The antibody fragment covers a mostly loop-built surface on the Pru domain of human ADRM1, a ubiquitin receptor of the proteasome. This surface includes a hydrophobic patch, an acidic loop and the domain's C-terminal end.

Target sequence: ASNKYLVEFRAGKMSLKGTTVTPDKRKGLVYIQQTDDSLIHFCWKDRTSGNVEDDLIIFPDDCEFKRVPQCPSGRVYVLKFKAGSKRLFFWMQEPKTDQDEEHCRKVNEYLNNP

Starting antibody: VH: QVQLQESGPGLVKPSETLSLTCTVSGFPVKLYKWHWVRQAPGKGLEWLGVINSFGQSNYNTPFTSRLTISVDTSKNQFSLKLSSVTAADTAVYYCARLSQFSENHWGQGTLVTVSS VL: EIVLTQSPDFQSVTPKEKVTITCRASQSVDESVHWYQQKPDQSPKLLIKHASTLMSGIPSRFSGSGSGTDFTLTINSLEAEDAATYYCQQLDTLSSTFGQGTKLEIK

In silico complex, binder last:
Amino acid sequence: ASNKYLVEFRAGKMSLKGTTVTPDKRKGLVYIQQTDDSLIHFCWKDRTSGNVEDDLIIFPDDCEFKRVPQCPSGRVYVLKFKAGSKRLFFWMQEPKTDQDEEHCRKVNEYLNNP
Amino acid sequence: QVQLQESGPGLVKPSETLSLTCTVSGFPVKLYKWHWVRQAPGKGLEWLGVINSFGQSNYNTPFTSRLTISVDTSKNQFSLKLSSVTAADTAVYYCARLSQFSENHWGQGTLVTVSS
Amino acid sequence: EIVLTQSPDFQSVTPKEKVTITCRASQSVDESVHWYQQKPDQSPKLLIKHASTLMSGIPSRFSGSGSGTDFTLTINSLEAEDAATYYCQQLDTLSSTFGQGTKLEIK
């Protein structure tokens, strides 16, 4: 079967206000998709409603996806844009943590090697 | 696999516009950022600028008033125009795909001479 | 604007000797320095990415080190084929800068 998403994993959004990061409790999905125009999209959607709230076209070297070490759960990740100050925060919602690092690696791989 | 080839006139008169095109094969231009780099005879490498497929560009500061980089995704090409050239603009011009996290690819370079 | 300064500009080296080329950035660039080899009439060839990552197909006698502002390319047993000009490069999402180059010759 064809792979609809290049990588996908369950994760919720978080918001940053000042120095405080607050989770959005909705069930979410992070995924990377190559659309018909061949561009690479980093996306988040609400798993309950199916509503896609984030749909960002990413070129190589635009951003880095990485764990936020200051968060003790070890399950908070950030999409950090290298030009400017934009950051999108996520908290992993997969039942087990053992694939969190592999998902992170794949995000960076697909965003930087389309 | 991925190949880049520069094309354009090898001789340009002073005060005119130098115009080059880079043709990319083996990879879609729209997916990466694309660079121009030049090298005057006997001199070092000089970065000129970069562009993405949305036309967002950034140029090396000395060139901001004279340089235009553009992209044509339908032809899988990107281009350079440098206006008001002088003998100091004589150089080998390279197009390149440069990335921190993936492979780099360079064209073979094309010499452009600015002379009356 | 970031300036990269290489040292030395030129070095004549006996085969099998160790060669060290340095690159100093005018401000911190973390590990975003890359090293190229360029032989006459050829396009530059990437040797080292991110200060220390050796590219596939590059002989293990080449190595890189450094972070912040001071970076080093080392050739641990120079071979005749290594005669070339070497450039350091800073590359980020918005721009790039090259060092002025270091020419190595075999004596």
């Amino acid at each position: 079967a064809s792979n609809k998403y290049l990588v996908e994993f369950r994760a919720g959004k978080m918001s940053l206000k000042g120095t405080t990061v607050t989770p959005d409790k909705r069930k979410g999905l992070v995924y990377i998709q190559q659309t018909d125009d061949s561009l690479i999209h980093f996306c988040w959607k609400d798993r309950t409603s199916g509503n896609v709230e984030d749909d960002l076209i990413i070129f190589p070297d635009d951003c880095e996806f990485k764990r936020v070490p200051q968060c003790p759960s070890g399950r908070v990740y950030v999409l950090k844009f290298k030009a400017g100050s934009k950051r999108l925060f996520f908290w992993m919602q997969e039942p087990k943590t053992d694939q969190d690092e592999e998902h992170c690696r794949k995000v960076n791989e697909y965003l930087n090697n389309p | 696999q991925v190949q880049l080839q520069e094309s354009g006139p090898g001789l340009v008169k002073p005060s005119e516009t130098l115009s080059l095109t880079c043709t990319v094969s083996g990879f879609p231009v729209k997916l990466y950022k694309w660079h121009w780099v030049r090298q005057a005879p006997g001199k070092g490498l000089e970065w000129l600028g970069v562009i993405n497929s949305f036309g967002q560009s950034n140029y090396n500061t000395p060139f901001t008033s004279r340089l235009t980089i553009s992209v044509d995704t339908s032809k899988n090409q990107f281009s350079l125009k440098l206006s008001s050239v002088t003998a100091a603009d004589t150089a080998v011009y390279y197009c390149a795909r440069l990335s921190q996290f993936s492979e780099n690819h360079w064209g073979q370079g094309t010499l452009v001479t600015v002379s009356s | 604007e970031i300036v990269l300064t290489q040292s030395p500009d030129f070095q004549s080296v006996t085969p099998k000797e160790k060669v060290t080329i340095t690159c100093r950035a005018s401000q911190s660039v973390d590990e975003s320095v890359h090293w190229y080899q360029q032989k006459p009439d050829q396009s530059p060839k990437l040797l080292i990415k991110h200060a220390s990552t050796l590219m596939s197909g590059i002989p293990s006698r080449f190595s890189g080190s450094g972070s912040g502002t001071d970076f080093t390319l080392t050739i641990n047993s120079l071979e005749a084929e290594d005669a070339a000009t070497y450039y350091c490069q800073q590359l980020d999402t918005l721009s790039s800068t090259f060092g002025q180059g270091t020419k190595l010759e075999i004596k």

All structures and binding outcomes here come from computation, and none has been measured. Numbering runs sequentially along each chain. Antibody residues carry a VH or VL label, and unlabelled residues belong to the target.

At the start, CDR-H1 reaches from D37 and L39 to P114 and D62, while CDR-H2 lies against L39, I57 and F59. CDR-H3 gathers around D61, and CDR-L3 meets K82 and A83.

## Mutant 1: CDR-H1 and CDR-H2

How does VH L31->V + VH K33->R + VH F54->L fare against the starting antibody?

It is predicted to fare better and becomes the parent sequence, on which further mutations are made. VH R33 keeps the lysine's salt bridge to D62 and trades contact with F59 for a hydrogen bond to the P60 backbone. The smaller VH V31 and VH L54 both let go of L39 but keep their other partners, and VL T93 leaves K82 and A83. Arginine's broad hydrogen-bonding head may suit the acidic loop, though no mutation can be credited separately.

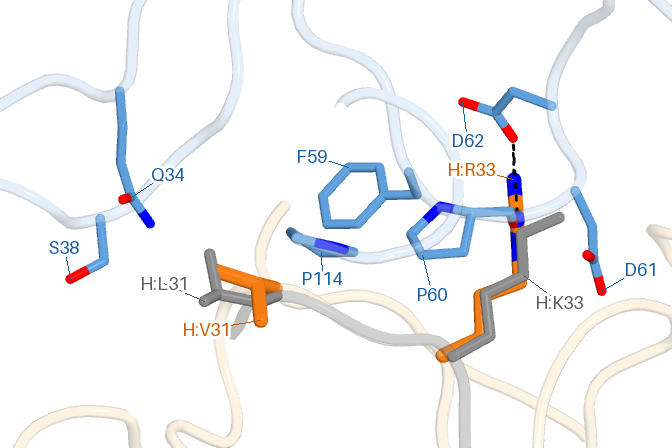
VH L31->V + VH K33->R near S38, F59, P60, D62 and P114, with old side chains gray, new ones orange and target residues blue. Dashes in these pictures mark polar contacts in a single prediction; only those that persist from model to model count as bonds in the text.

## Mutant 2: CDR-H3 and CDR-L3

Where does VH S102->G + VL L94->W stand relative to the parent sequence?

It is ahead in predicted binding, and both mutations are kept. VH G102 only grazes N113, as the serine does, while VL W94 has less contact with A83 than the leucine. VH S99 loses its hydrogen bond to D61, and VH F101 leaves K82. These contacts do not explain the gain.

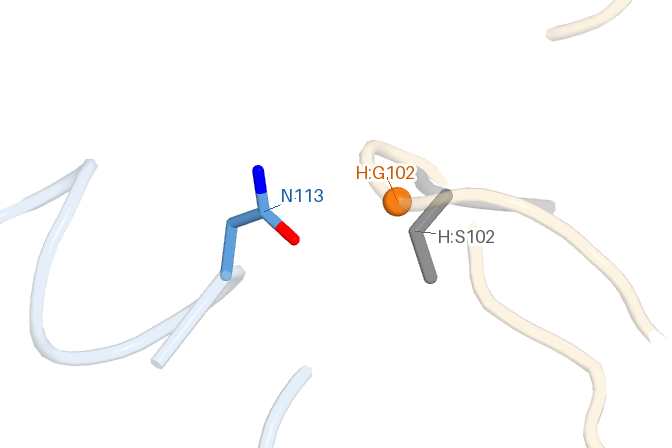
VH S102->G beside target N113.

## Mutant 3: Polar to aliphatic

Is VH K30->I + VH Q100->L + VL T93->V an upgrade?

Yes, a slight predicted upgrade, and it is carried forward. VH I30 exchanges a hydrogen bond to the D37 backbone for packing against D37 and L39. VL V93 likewise gives up a bond to the D61 backbone and rests on K82 and A83. VH L100 preserves the main-chain bond to D61, and VH F101 regains K82. Added nonpolar contact may narrowly outweigh the lost bonds.

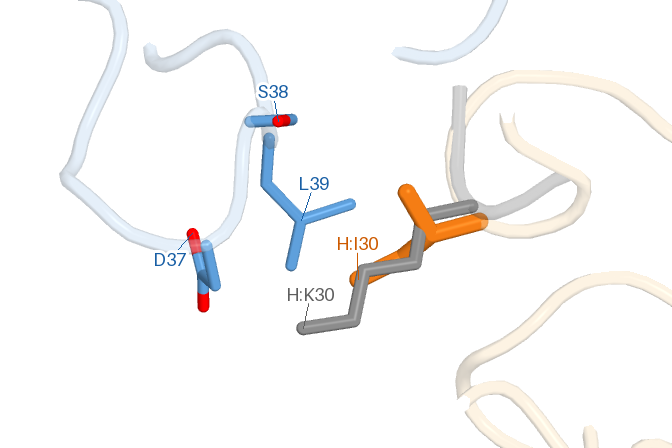
VH K30->I with target D37, S38 and L39.

## Mutant 4: Methionine in CDR-H2

Is VH S53->M a poorer binder than the parent sequence?

Yes, it is predicted to be far poorer and is dropped. The serine only brushes L39 and F59, whereas methionine presses against both. VH I30 gains S38, but VH F101 loses K82, and VL V93 loses K82 and A83. Extra bulk here may shift the antibody away from the other side of the site.

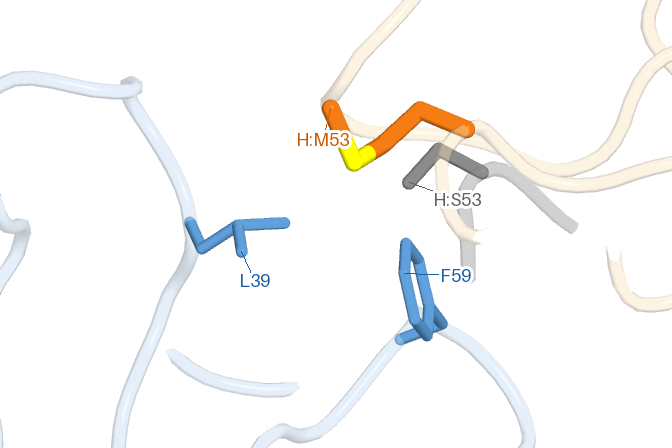
VH S53->M next to target L39 and F59.

## Mutant 5: An amide in CDR-H3

How does VH G102->N compare with the parent sequence?

It fares slightly better in the prediction and takes over as the parent sequence. Glycine has no stable target contact, while asparagine hydrogen-bonds to the N112 backbone. An amide is a natural partner for exposed main chain, so this bond plausibly explains the small gain.

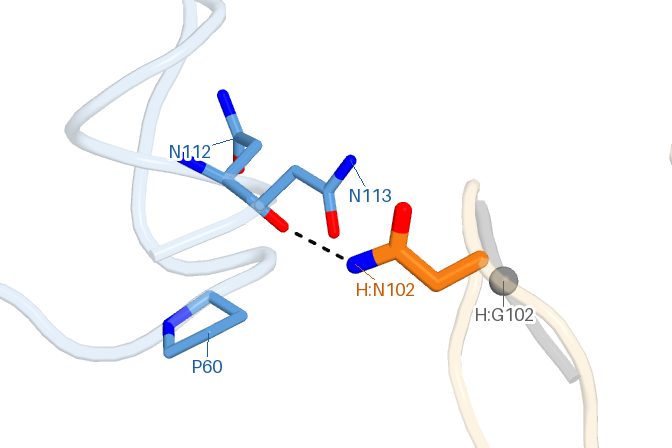
VH G102->N among target P60, N112 and N113.

## Mutant 6: CDR-H2 and CDR-L2

Where does VH N52->H + VL M55->E place against the parent sequence?

It falls behind in modelled binding, so neither mutation stays. Histidine lies against F59 just as asparagine does, and VL position 55 has no lasting target contact with either side chain. VH Y32 even gains a hydrogen bond to the N112 backbone, leaving the decline unexplained.

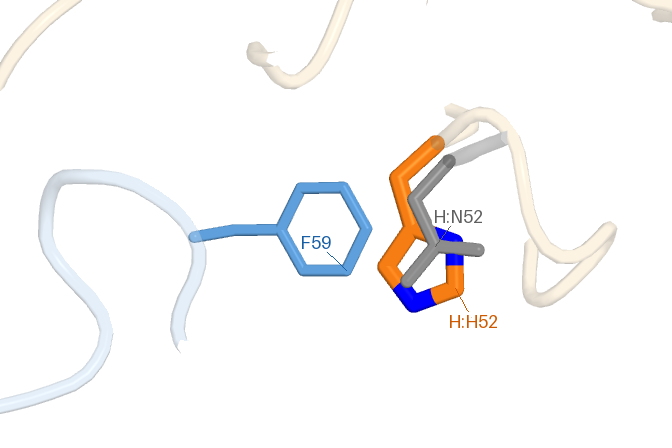
VH N52->H beside target F59.

## Mutant 7: Leucine in CDR-L1

Does VL V33->L improve on the parent sequence?

No, it is a predicted sideways move and is not kept. Neither side chain holds a contact with the target. VH Y32 loses P114 and VH N102 loses its bond to N112, which suggests that these contacts can lapse at little cost.

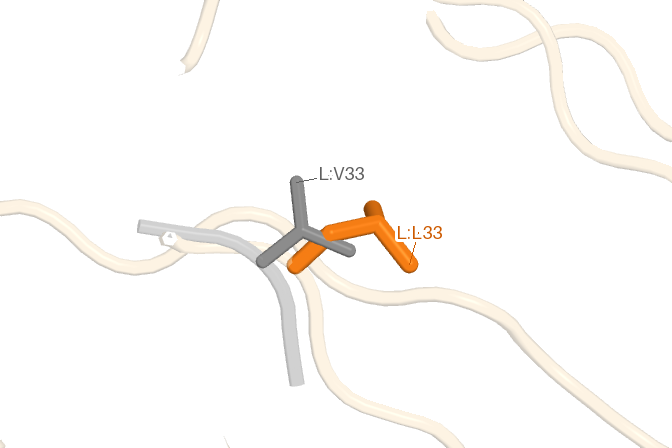
VL V33->L, with no target residue near enough to draw.

## Mutant 8: CDR-H1 and CDR-H3

Does VH R33->K + VH L100->Q + VH F101->Y make a poorer binder?

No, it is computed to be about equivalent, and the parent sequence stays. VH K33 makes the same bonds to P60 and D62 as arginine. VH Q100 keeps its main-chain bond to D61 but leaves K82. VH Y101 gains a hydrogen bond to K82 and contact with N112, while losing its main-chain bond to D61. The exchanges may roughly cancel.

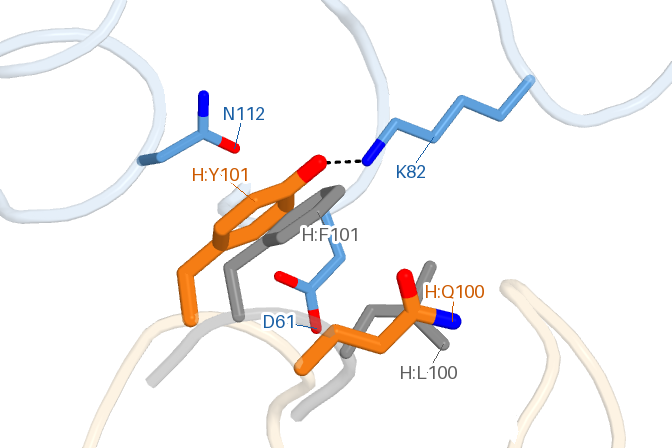
VH L100->Q + VH F101->Y with target D61, K82 and N112.

## Mutant 9: Aromatic exchanges

How does VH R33->F + VH N52->Y + VL W94->L fare?

It is predicted to fare far worse and is discarded. The model finds no reliable placement for the antibody, so the new contacts are unknown. Phenylalanine cannot reproduce the bonds from VH R33 to P60 and D62, and tyrosine may crowd F59 where VH N52 fits. Both explanations are inferences.

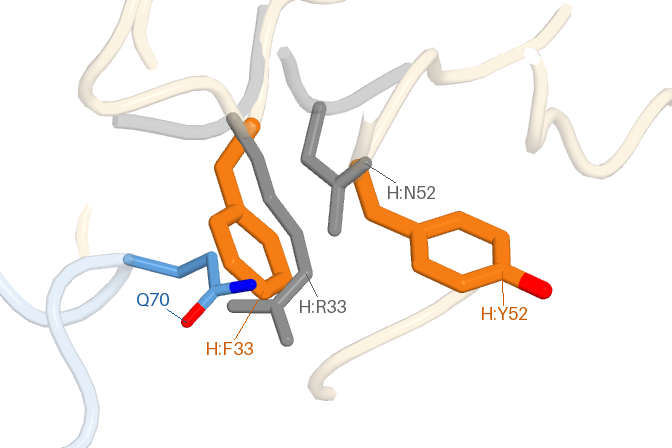
VH R33->F + VH N52->Y near target Q70, with the old antibody superimposed on the new pose.

## Mutant 10: Basic side chains

Where does VH R33->K + VH L54->R + VH L100->K stand?

It is far behind in predicted binding and is not adopted. Its modelled position is too uncertain to read contacts from. Lysine at VH 33 is tolerated in mutant 8, so suspicion falls on the other mutations. They put positive charge where VH L54 meets the hydrophobic I57 and F59, and where VH L100 lies beside the positive K82.

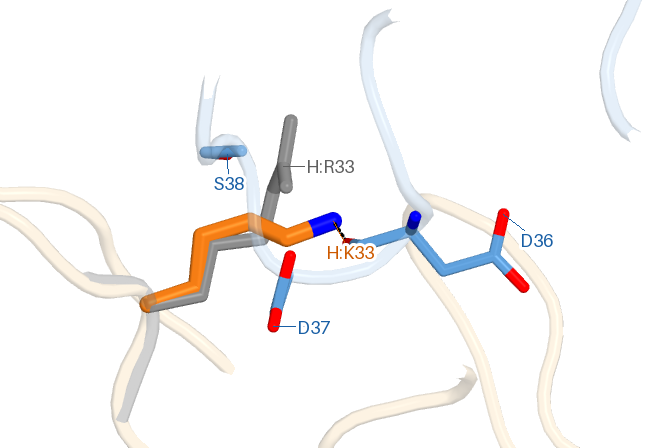
VH R33->K near target D36, D37 and S38, with the old antibody overlaid on the new pose.

## Mutant 11: CDR-H2 and CDR-H3

Is VH N52->L + VH S53->Y + VH L100->N an upgrade?

No, it is a predicted downgrade, and the parent sequence remains. VH L52 keeps contact with F59 and VH Y53 settles on L39 and F59, but VH L54 loses I57 and F59. VH N100 retains only its main-chain bond to D61, while VH N102 gains a bond to N113. The tyrosine may displace its neighbour, although the mutations' effects cannot be separated.

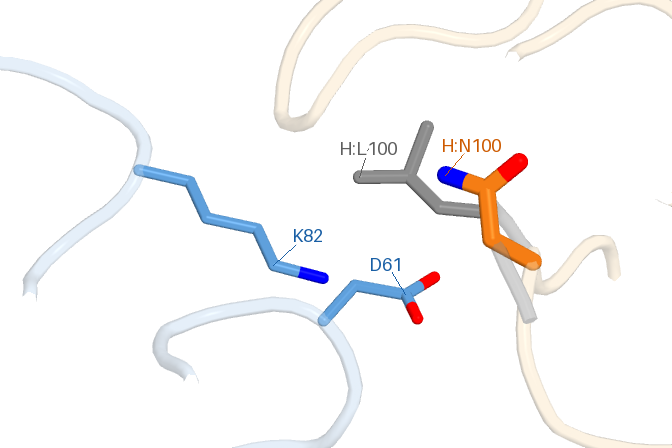
VH L100->N with target D61 and K82.

## Mutant 12: Leucine in CDR-L3

Is VL W94->L a weaker binder than the parent sequence?

Yes, it is predicted to be weaker, so tryptophan stays. Leucine sits against A83, which tryptophan hardly reaches. This lone mutation shows that the model prefers tryptophan here, for a reason the target contacts do not reveal.

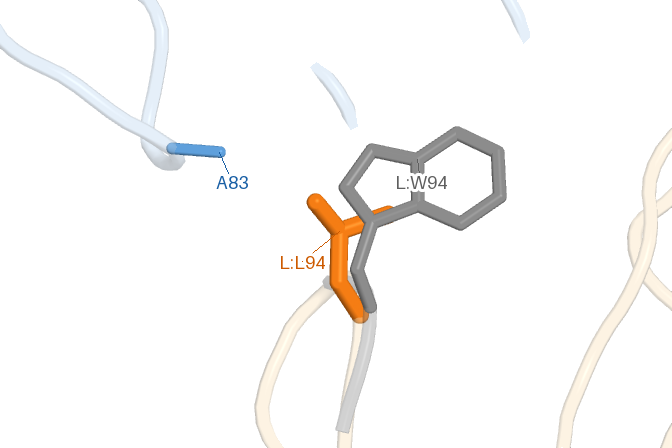
VL W94->L beside target A83.

## Mutant 13: VH position 53

How does VH S53->M fare in the present parent sequence?

It again fares far worse in the prediction and is rejected. Methionine now leans on F59 alone. VH I30 moves from D37 to S38, VH V31 gains P60, and VH Y32 loses P114. The details differ from mutant 4, but both suggest that bulk here disturbs how the antibody sits.

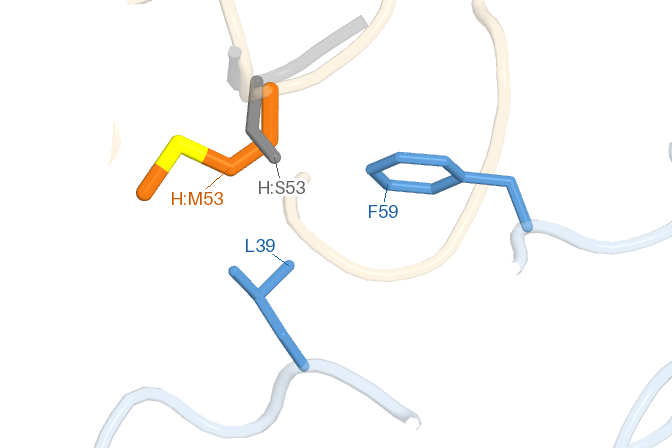
VH S53->M with target L39 and F59.

## Mutant 14: CDR-H1, CDR-H3 and CDR-L1

Where does VH P28->L + VH E103->P + VL E31->D stand relative to the parent sequence?

It is slightly ahead in computed binding, and all three mutations are kept. None of the old residues has a stable target contact, and among the new ones only VH L28 skims S38. Altered loop shape or stiffness could matter, but the contacts offer little explanation.

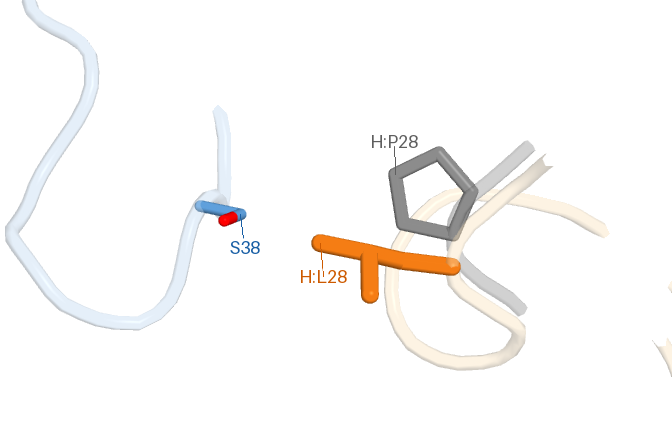
VH P28->L near target S38.

## Mutant 15: VH positions 30, 31 and 101

Is VH I30->V + VH V31->Y + VH F101->N a step up?

No, the prediction is a sideways step, and the parent sequence is unchanged. VH V30 keeps L39 and swaps D37 for S38. VH Y31 adds a hydrogen bond to Q34 and reaches P114, which VH Y32 loses. VH N101 replaces ring contact with D61 and K82 by hydrogen bonds to D61 and N112. New polar bonds seem to offset lost packing.

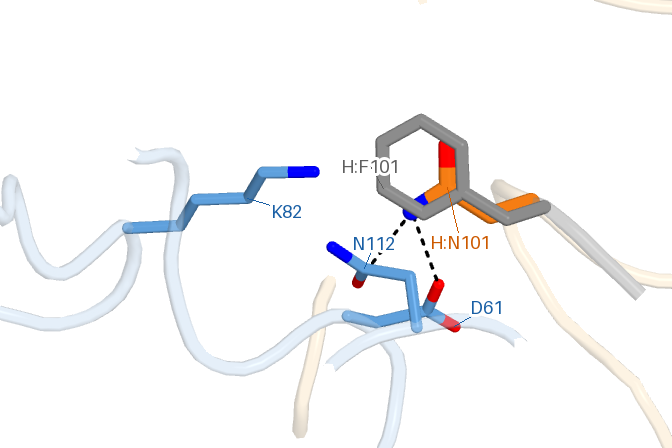
VH F101->N among target D61, K82 and N112.

## Mutant 16: VH positions 32, 52 and 99

Is VH Y32->V + VH N52->I + VH S99->H a poorer binder?

Yes, it is expected to be far poorer and is set aside. No dependable pose emerges. The mutations remove the VH Y32 ring from P60 and P114, the VH N52 amide from F59, and the VH S99 hydroxyl that bonds to D61. Any of these losses could contribute.

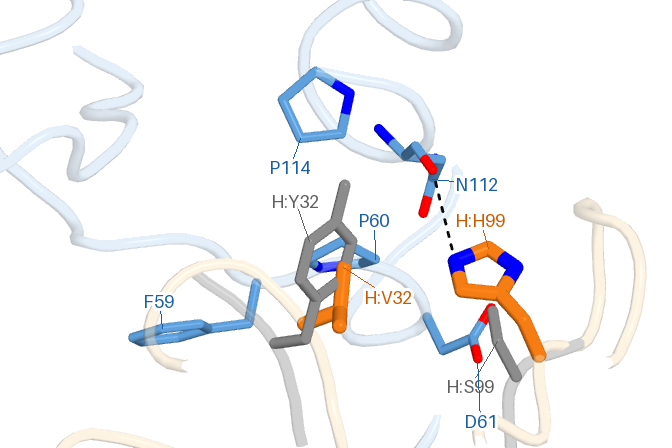
VH Y32->V + VH S99->H with target F59, P60, D61, N112 and P114.

## The resulting antibody

Which design comes out best?

Mutant 14 does, with a confidently modelled interface and far better predicted binding than the start. It carries VH P28->L + VH K30->I + VH L31->V + VH K33->R + VH F54->L + VH Q100->L + VH S102->N + VH E103->P + VL E31->D + VL T93->V + VL L94->W.

Final sequence: VH: QVQLQESGPGLVKPSETLSLTCTVSGFLVIVYRWHWVRQAPGKGLEWLGVINSLGQSNYNTPFTSRLTISVDTSKNQFSLKLSSVTAADTAVYYCARLSLFNPNHWGQGTLVTVSS VL: EIVLTQSPDFQSVTPKEKVTITCRASQSVDDSVHWYQQKPDQSPKLLIKHASTLMSGIPSRFSGSGSGTDFTLTINSLEAEDAATYYCQQLDVWSSTFGQGTKLEIK

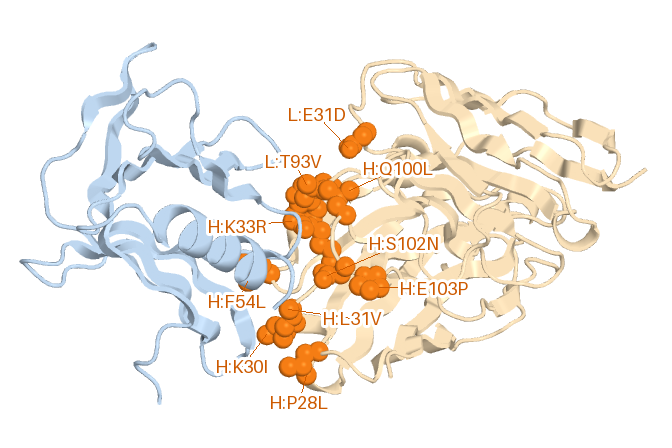
The whole final complex, with the target pale blue, the antibody pale orange and side chains that differ from the start as orange spheres.

What does this target want from a binder?

At the acidic loop, the predictions favor a positive side chain at VH 33 that pairs with D62 and bonds to the P60 backbone. D61 is held by the VH S99 hydroxyl and the main chain of VH L100 and VH F101, whose side chains allow some variation. Around L39, I57 and F59, the favored design has aliphatic residues at VH 30 and 54, with VH V31 beside S38. Toward the C-terminal end, the VH Y32 ring spans P60 and P114, and the VH N102 amide bonds to N112 and N113. Tryptophan is preferred to leucine at VL 94 despite its scant target contact.

The clearest thing to avoid is bulk at VH 53, where the predictions favor the small serine. Replacing VH N52, removing the charge at VH 33, adding positive charge at VH 54 and 100, and changing VH Y32 and VH S99 all accompany poorer predicted binding, though each is seen only alongside other mutations.